Designing an antibody Fv against an archaeal TATA-box-binding protein

The surface this antibody Fv covers is a stretch of beta strands and neighbouring loops, where hydrophobic side chains lie beside polar and charged ones. It belongs to an archaeal TATA-box-binding protein, a factor that recognises promoter DNA. All structures here are predictions, and every change in binding is calculated from them rather than measured.

Target sequence: MKRINFRIENIVASANLGMELDLYTLGKKLANVEYEPEQFPGAILKLRNPRASLLLFKNGKIICTGCRTEKEVRKAINQAVAILRKAQKK

Starting design: VH: EVQLQQSGPGLVKPSQTLSLTCAISGDSIDSEMAAWNWIRQSPSRGLEWLGRTIKLYKLVNDYAVSVKSRITINPDTSKNQFSLQLNSVTPEDTAVYYCARGPFDPELGNIDLGLDVWGQGTMVTVSS VL: QAVVTQPASVSGSPGQSITISCTGTSSDVEYFEYVSWYQQHPGKAPKLIIYEDSKRPSGISYRFSGSKSGNTASLTISGLQAEDEANYYCSSGDLKISFGGGTKVTVL

Predicted starting complex, target first:
């Protein structure tokens, strides 16, 4: 599995997981993932510590919003990666 | 067809705020299929992306590091417009300013699909 | 601070093919994922001619083609015509857009 790279830009950051995401299954499996494709084609992963909203796209792109510091961005992305890899482990 | 019409003053005094407006026709500022950008061009800096506003599931602004302390981009849904404000200008901010649409692929989260529609440009001179 | 490099000028005779390079040179180039190309005639706004490395928007001549290999993207103009004389800019970046310094194309 490749290392996740991301860029931090104005408290908005993107990352690429290097794998496709099954948004429907993630939304069914994970209580903190909302997937309503008629309203927004990506899924929204909500974290509480740090408080962040991560937009998840089927190609493995992640956009992190809502963090106030780079430390919070790194923590949020690392948590999201762990959650998503575990949920999609096959 | 999408068109962008710019307006705003062409002369601004140092230390004041540069303000420009970009009116959109043929598309909506609320579109989830586009991001709305400001770019400037000068002989010394060439083309320089300043920032954008984009409606993901919520409104998100993204600014170039070089101007992030001085820039604000505001959408105005009632007028189908978006604005640029650049505070504390100096002669180095003298440039032609452009607004531009960048398509956004919400299925893939791609915003690097190019700037496909540009405003006509506004020459802004910062001088006493 | 520009992370994308272009030659300052390229020239060719009518009917020839020319190629303009766009090379990434810094940590921002790790995201040299999609390159766009713009044509700008004097006094006009830039016009998008290539996006996603090699795709042409509707209305752009097949004479314009783009490619990318590693950290280098190329714009090729085949069948060079007088109206192709302009400045050409590449751009790269996902969230932050970086423009190259531009290449002046002269048709001899």
């Amino acid at each position: 599995m490749k290392r996740i790279n991301f860029r931090i830009e104005n408290i908005v950051a993107s990352a690429n997981l290097g794998m496709e995401l099954d948004l429907y299954t993630l939304g069914k499996k994970l209580a903190n993932v909302e997937y309503e494709p008629e309203q927004f084609p990506g899924a929204i992963l909500k974290l509480r510590n740090p408080r962040a909203s991560l937009l998840l796209f089927k190609n493995g792109k992640i956009i992190c919003t809502g963090c106030r510091t780079e430390k919070e961005v790194r923590k949020a992305i690392n948590q999201a990666v762990a959650i998503l890899r575990k949920a999609q482990k096959k | 067809e999408v068109q962008l019409q710019q307006s705003g003053p062409g002369l601004v005094k140092p230390s004041q705020t540069l303000s420009l407006t970009c009116a959109i026709s043929g598309d909506s500022i609320d579109s989830e299929m586009a991001a709305w950008n400001w770019i400037r061009q000068s002989p010394s800096r060439g083309l320089e992306w300043l920032g954008r506003t984009i409606k993901l599931y919520k409104l998100v602004n993204d600014y170039a590091v070089s101007v992030k302390s001085r820039i604000t981009i505001n959408p105005d849904t009632s007028k189908n417009q978006f604005s640029l404000q650049l505070n504390s200008v100096t002669p180095e901010d003298t440039a032609v300013y452009y607004c531009a649409r960048g398509p956004f692929d919400p299925e893939l989260g791609n915003i690097d699909l190019g700037l496909d529609v540009w405003g006509q440009g506004t020459m802004v001179t910062v001088s006493s | 601070q520009a992370v994308v490099t272009q030659p300052a000028s390229v020239s060719g005779s009518p009917g020839q093919s020319i190629t303009i390079s766009c090379t990434g040179t810094s940590s921002d180039v790790e995201y040299f994922e999609y390159v766009s190309w713009y044509q700008q005639h004097p006094g006009k706004a830039p016009k998008l001619i290539i996006y996603e490395d090699s795709k042409r928007p509707s209305g752009i001549s097949y004479r314009f083609s783009g490619s990318k290999s590693g950290n280098t993207a190329s714009l090729t103009i085949s069948g060079l015509q007088a109206e192709d004389e302009a400045n050409y800019y590449c751009s790269s970046g996902d969230l932050k857009i970086s423009f190259g310094g531009g290449t002046k194309v002269t048709v001899l």

HC and LC mark the binder's heavy and light chains, and residues without either label belong to the target. Numbering runs sequentially along each chain. Each mutant is made from and compared with the current lead, which at first is the starting design.

In CDR-H3, HC L108 lies against K58 and N59 and forms a backbone hydrogen bond with N59. What does HC L108I do? Predicted affinity is about the same, and the current lead stays. Isoleucine loses the contact with K58 but keeps both interactions with N59, suggesting that the exact shape of this side chain matters little.

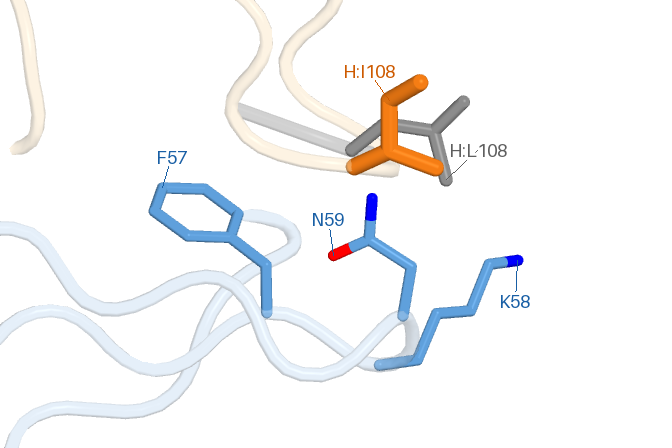
HC L108I is shown with the old side chain in gray, the new one in orange and target residues F57, K58 and N59 in blue. These views use one predicted model apiece and draw its polar contacts as dashes; the text counts only contacts that most of the models share.

Its neighbour HC E107 forms a salt bridge with K58. How does HC E107G compare? This mutant is expected to be a weaker binder and is set aside. It cannot be placed reliably on the target. Glycine removes the negative charge and loosens the backbone, and either could account for the loss.

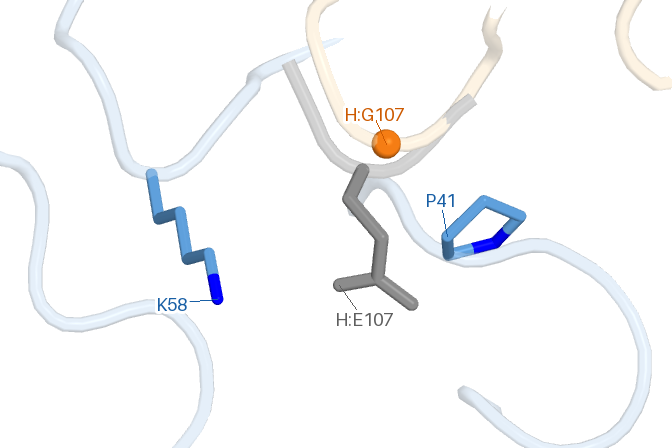
HC E107G is shown beside target residues P41 and K58.

In CDR-L3, LC D94 forms a salt bridge with K61 and LC K96 rests against E9. In CDR-H3, HC L108 contacts K58 and N59, while HC N110 only grazes N59 and K61. What follows from combining HC L108G, HC N110T, LC D94L and LC K96Y? Predicted affinity falls, and none is kept. The binding geometry is uncertain. Losing the charge partner of K61 is a plausible cause, but the four effects cannot be separated.

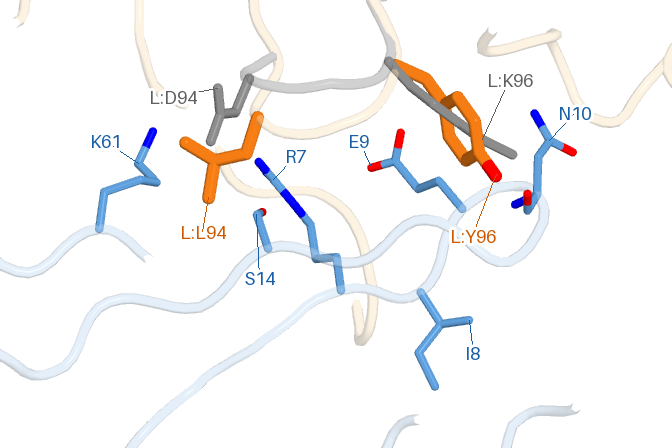
LC D94L and LC K96Y are overlaid on the earlier pose, near target residues including E9, S14 and K61.

HC Y57 in CDR-H2 contacts F40, I44, S53 and L55 and hydrogen bonds to S53, while HC E32 in CDR-H1 just reaches Q39. HC P106 sits against P41, and HC L108 against K58 and N59. What happens with HC E32L, HC Y57P, HC P106S and HC L108N together? Predicted affinity rises, and this mutant becomes the current lead.

HC P57 covers a smaller patch, F40 and I44, and HC L32 brushes Q39 and F40. HC S106 still meets P41, while HC N108 adds a hydrogen bond to N59 alongside the backbone one. Proline may steady CDR-H2, and leucine may suit the surroundings of F40 better than a charge does, but no single replacement can take the credit.

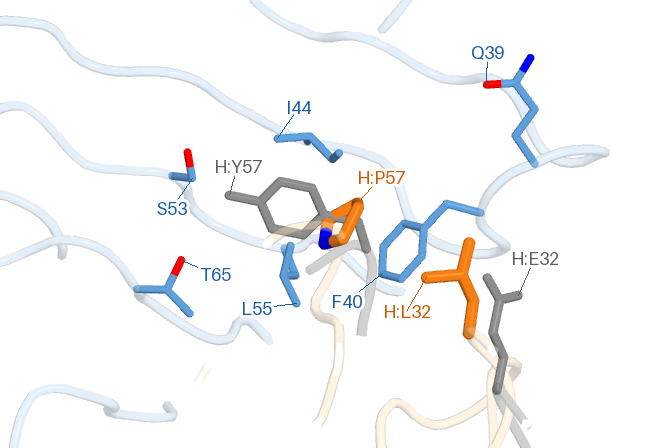
HC Y57P and HC E32L are shown with target residues including Q39, F40, I44, S53 and L55.

Now HC P57 contacts F40 and I44, HC S106 meets P41, and HC N108 and HC N110 hydrogen bond to N59 and K61, respectively. Where does a mutant with HC P57Y, HC S106P, HC N108L and HC N110P rank? It ranks far lower and is dropped, with no dependable pose. Three replacements undo part of the previous step, and the fourth puts proline where asparagine bonded to K61. Both the reversals and the altered loop may contribute.

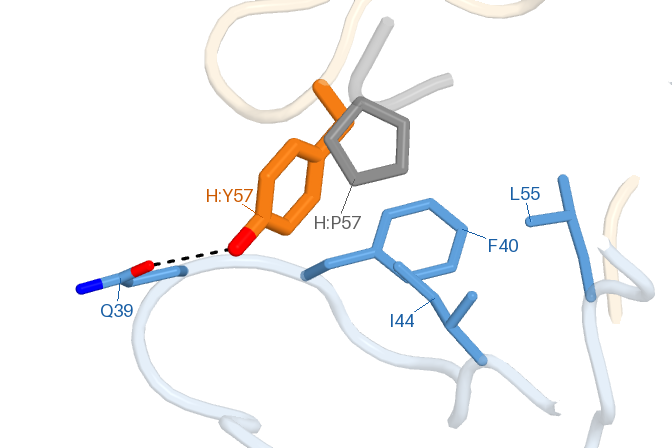
HC P57Y is shown with target residues Q39, F40, I44 and L55.

LC L95 in CDR-L3 lies across E9, V12, A13 and S14. What is the effect of LC L95R? It is predicted to be severely damaging, so leucine stays. No clear binding arrangement emerges. Although arginine might in principle pair with E9, its long, charged side chain probably suits the nonpolar surface of V12 and A13 poorly.

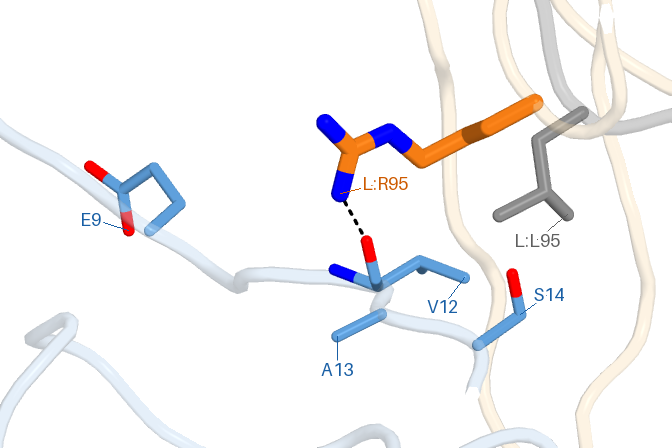
LC L95R is shown with target residues E9, V12, A13 and S14.

HC G109 in CDR-H3 makes a backbone hydrogen bond with K61. How does HC G109Q fare? Predicted affinity is much lower, and the current lead stands. The new contacts cannot be assigned with confidence. Glycine may permit a close approach or a backbone turn that glutamine cannot easily match.

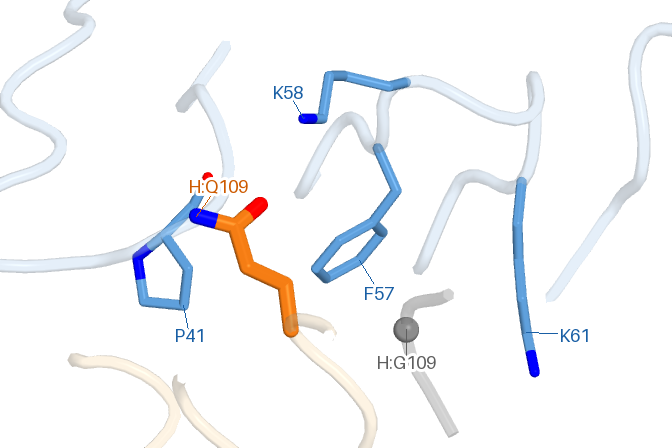
HC G109Q is overlaid on the earlier pose, with target residues P41, F57, K58 and K61.

Neither HC D30 in CDR-H1 nor HC P103 in CDR-H3 touches the target consistently. What comes of HC D30T with HC P103I? The mutant is expected to be a stronger binder and takes over as the current lead. The new residues make no lasting contact either. Elsewhere, HC L32 settles against F40 and HC M33 against F40 and F57, while HC P57 leaves F40. The benefit is probably indirect, through loop shape, and could come from either replacement or both.

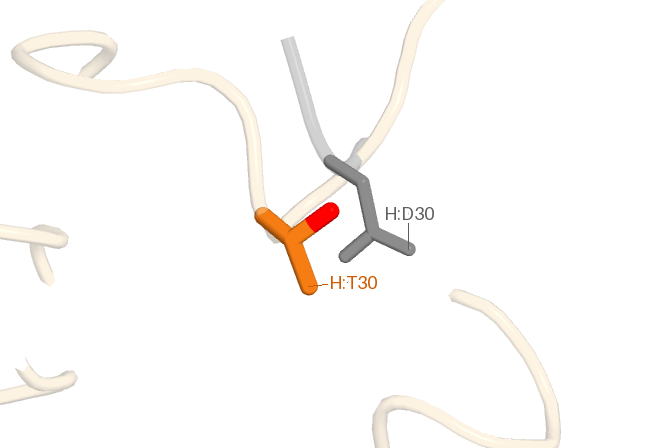
HC D30T is shown with no target residue close enough to draw.

HC N108 holds N59 through a backbone hydrogen bond and a further hydrogen bond. What does lengthening it with HC N108Q do? The replacement is predicted to be tolerated, with no clear gain, and is not adopted. Glutamine makes the same bonds, which again suggests some freedom in side-chain shape here.

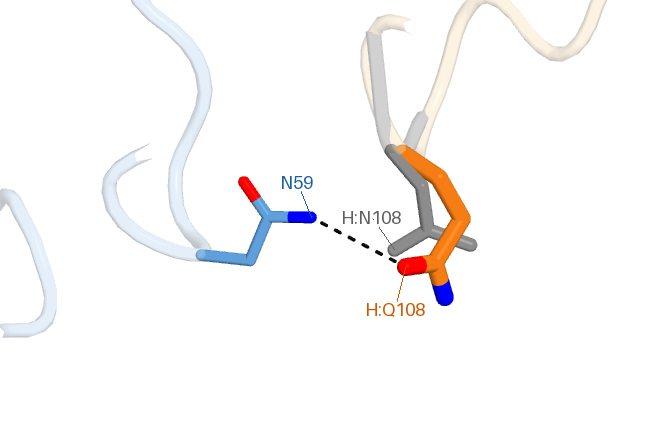
HC N108Q is shown beside target residue N59.

HC S106 rests on P41, and HC G109 has its backbone bond to K61. How do HC S106I and HC G109Y perform together? The pair ranks lower and is not kept. The binder shifts, with HC Y109 lying against P41, F57 and N59 and HC I106 making no stable contact. HC P57 regains F40 and HC N61 gains a backbone hydrogen bond with N10, but HC N108 loses a hydrogen bond to N59. The new contacts apparently do not repay the disturbance to CDR-H3, including its lost backbone bond to K61.

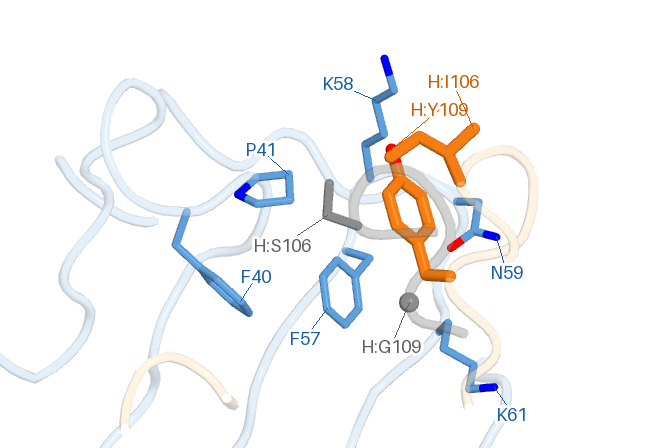
HC G109Y and HC S106I are shown with target residues including P41, F57, N59 and K61.

HC L56 in CDR-H2 contacts L55 and T65, HC N61 skims N10, and HC G109 and HC N110 both hydrogen bond to K61. What results from HC L56R, HC N61F, HC G109A and HC N110K? Predicted affinity falls sharply, leaving the current lead in place. There is no trustworthy pose to inspect. Positive charges beside hydrophobic L55 and positively charged K61 could both be unfavourable, though the other replacements may share the blame.

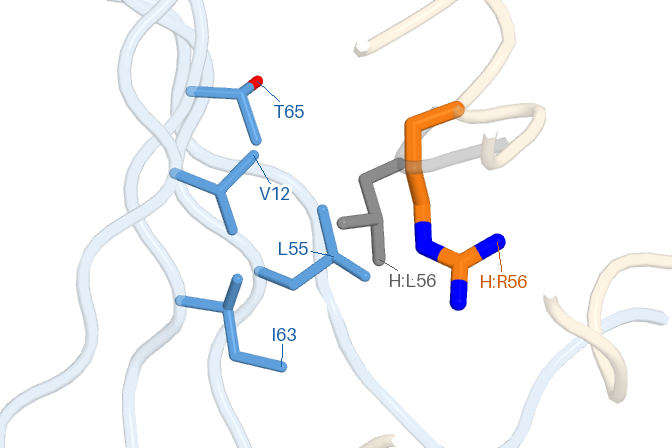
HC L56R is overlaid on the earlier pose, with target residues V12, L55, I63 and T65.

HC N108 and HC G109 hydrogen bond to N59 and K61, respectively. What if they are changed by HC N108A and HC G109E? The result is expected to be a far weaker binder and is discarded. Its position on the target is unresolved. Alanine removes the amide, and any attraction between glutamate and K61 seems insufficient to make up for altering this part of the loop.

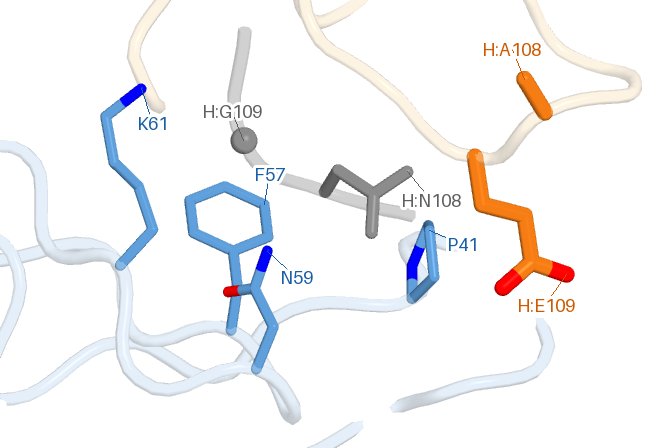
HC G109E and HC N108A are overlaid on the earlier pose, with target residues P41, F57, N59 and K61.

HC G109A alone adds a methyl group to the glycine whose backbone bonds to K61. How does it compare? Predicted affinity is lower, so glycine is retained. Alanine keeps that bond and adds contact with F57 and K61, but the binder moves: HC L56 leaves T65, HC S106 leaves P41, and HC N108 loses a hydrogen bond to N59. Even a methyl group appears to fit only at the expense of contacts elsewhere.

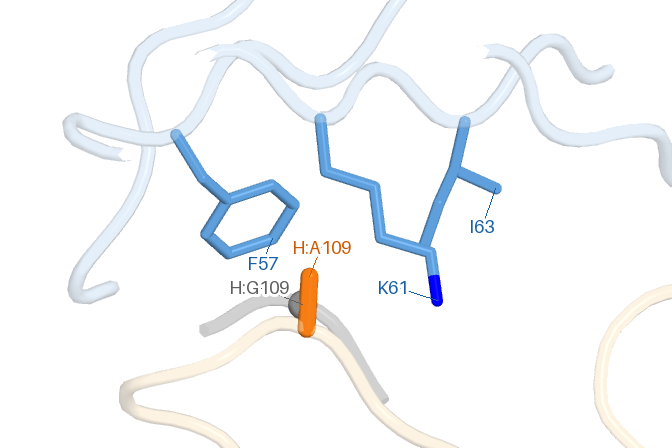
HC G109A is shown with target residues F57, K61 and I63.

In the current lead, HC P57 leans on I44 while HC G109 bonds to K61. Where do HC P57V and HC G109K place the design? It ranks much lower, and neither is carried forward. No reliable complex is predicted. Lysine may crowd the interface and repel K61, while the effect of valine alone is unknown.

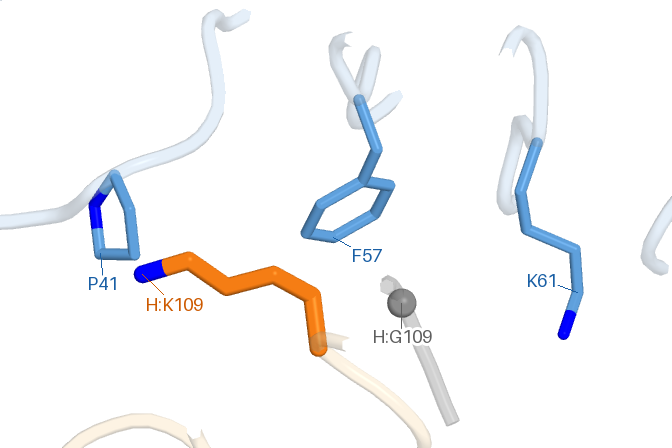
HC G109K is overlaid on the earlier pose, with target residues P41, F57 and K61.

HC L56 sits against L55 and T65, and HC G109 meets K61 through its backbone bond. What is the effect of HC L56Q with HC G109W? The combination is predicted to be highly damaging and is rejected. With the pose in doubt, a reasonable guess is that glutamine weakens a hydrophobic contact while tryptophan disrupts the fit of CDR-H3.

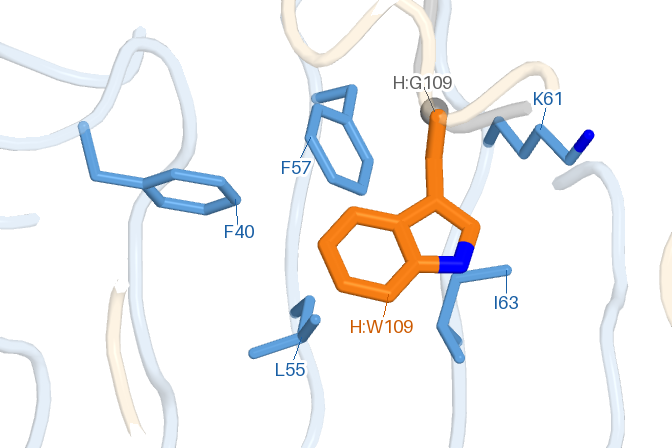
HC G109W is shown with target residues F40, L55, F57, K61 and I63.

What does HC G109R do on its own, at that same glycine bonded to K61? Predicted affinity falls steeply, and the current lead is unchanged. The mutant has no well-defined placement. Repulsion from K61 may contribute, but neutral glutamine and alanine also lower predicted affinity, so losing glycine is the likelier common cause.

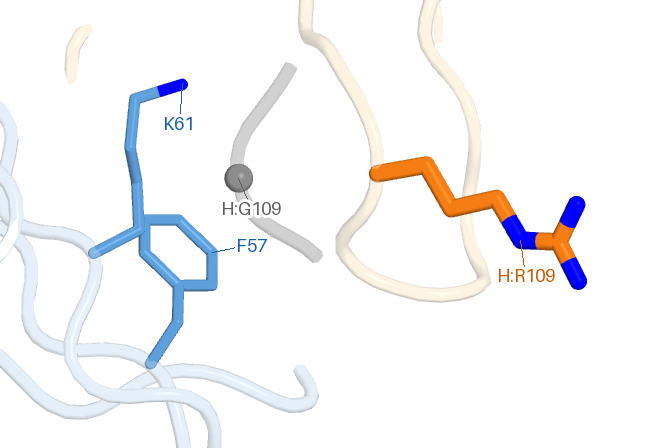
HC G109R is overlaid on the earlier pose, with target residues F57 and K61.

HC L56 contacts L55 and T65, HC S106 and HC E107 both lie against P41, and HC I111 in CDR-H3 has no consistent partner. How does the aromatic set HC L56W, HC S106F, HC E107W and HC I111F fare? Its predicted affinity is far lower, and it is not kept. Its contacts cannot be established. The large rings may overfill the space available, though no one of them can be singled out.

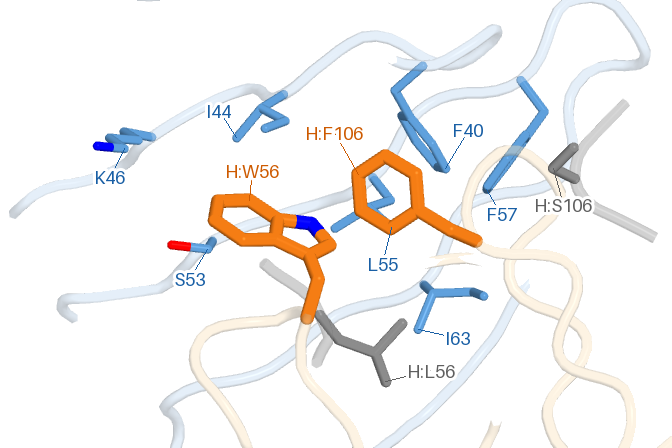
HC L56W and HC S106F are overlaid on the earlier pose, near target residues including F40, I44, L55 and F57.

HC M33 in CDR-H1 rests against F40 and F57. What does HC M33S do? It is predicted to be advantageous, and the mutant becomes the current lead. Serine has no persistent target contact, but the binder repositions so that HC L56 and HC P57 reach F40 and HC I111 meets I63. HC L56 gives up T65, and HC N108 loses a hydrogen bond to N59. The smaller side chain may let the neighbouring loops settle better onto the hydrophobic surface.

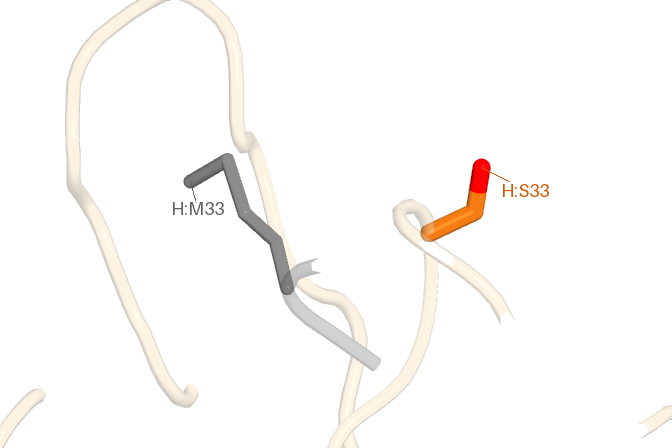
HC M33S is shown with the old binder overlaid on the new pose and no target residue close enough to draw.

This last mutant is the best design overall and is expected to be a much stronger binder than the starting one, although its modelled interface is only moderately certain. It carries HC D30T, HC E32L, HC M33S, HC Y57P, HC P103I, HC P106S and HC L108N, with the light chain unchanged.

Final design: VH: EVQLQQSGPGLVKPSQTLSLTCAISGDSITSLSAAWNWIRQSPSRGLEWLGRTIKLPKLVNDYAVSVKSRITINPDTSKNQFSLQLNSVTPEDTAVYYCARGIFDSENGNIDLGLDVWGQGTMVTVSS VL: QAVVTQPASVSGSPGQSITISCTGTSSDVEYFEYVSWYQQHPGKAPKLIIYEDSKRPSGISYRFSGSKSGNTASLTISGLQAEDEANYYCSSGDLKISFGGGTKVTVL

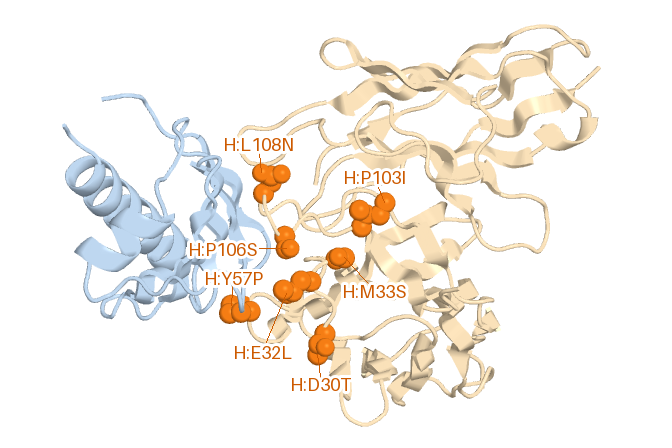
The whole final complex is shown with the target in pale blue, the binder in pale orange and side chains that differ from the start as orange spheres.

Against this target, the predictions favor modestly sized nonpolar side chains over the hydrophobic surface: HC L32, HC L56 and HC P57 around F40, I44 and L55, HC I111 on I63, and LC L95 on V12 and A13. Framework residue HC D62 also touches V12. They prefer the small HC S33 to methionine and favor HC T30 with HC I103 as a pair, so residues without direct contacts matter too.

Around K58, N59 and K61, the predictions favor acidic partners and hydrogen bonds. HC E107 pairs with K58 and joins HC S106 against P41, while LC D94 pairs with K61, which also hydrogen bonds to HC N110. HC N108 and HC G109 supply backbone bonds to N59 and K61. The former position accepts closely related side chains, whereas every mutant lacking HC G109 ranks lower. The changes to avoid, on these predictions, are adding any side chain at HC G109, stripping HC E107 down to glycine and putting arginine at LC L95. Less certainly, since they appear only in combinations, the same goes for polar or bulky replacements of HC L56 and for removing the side chains that engage K61.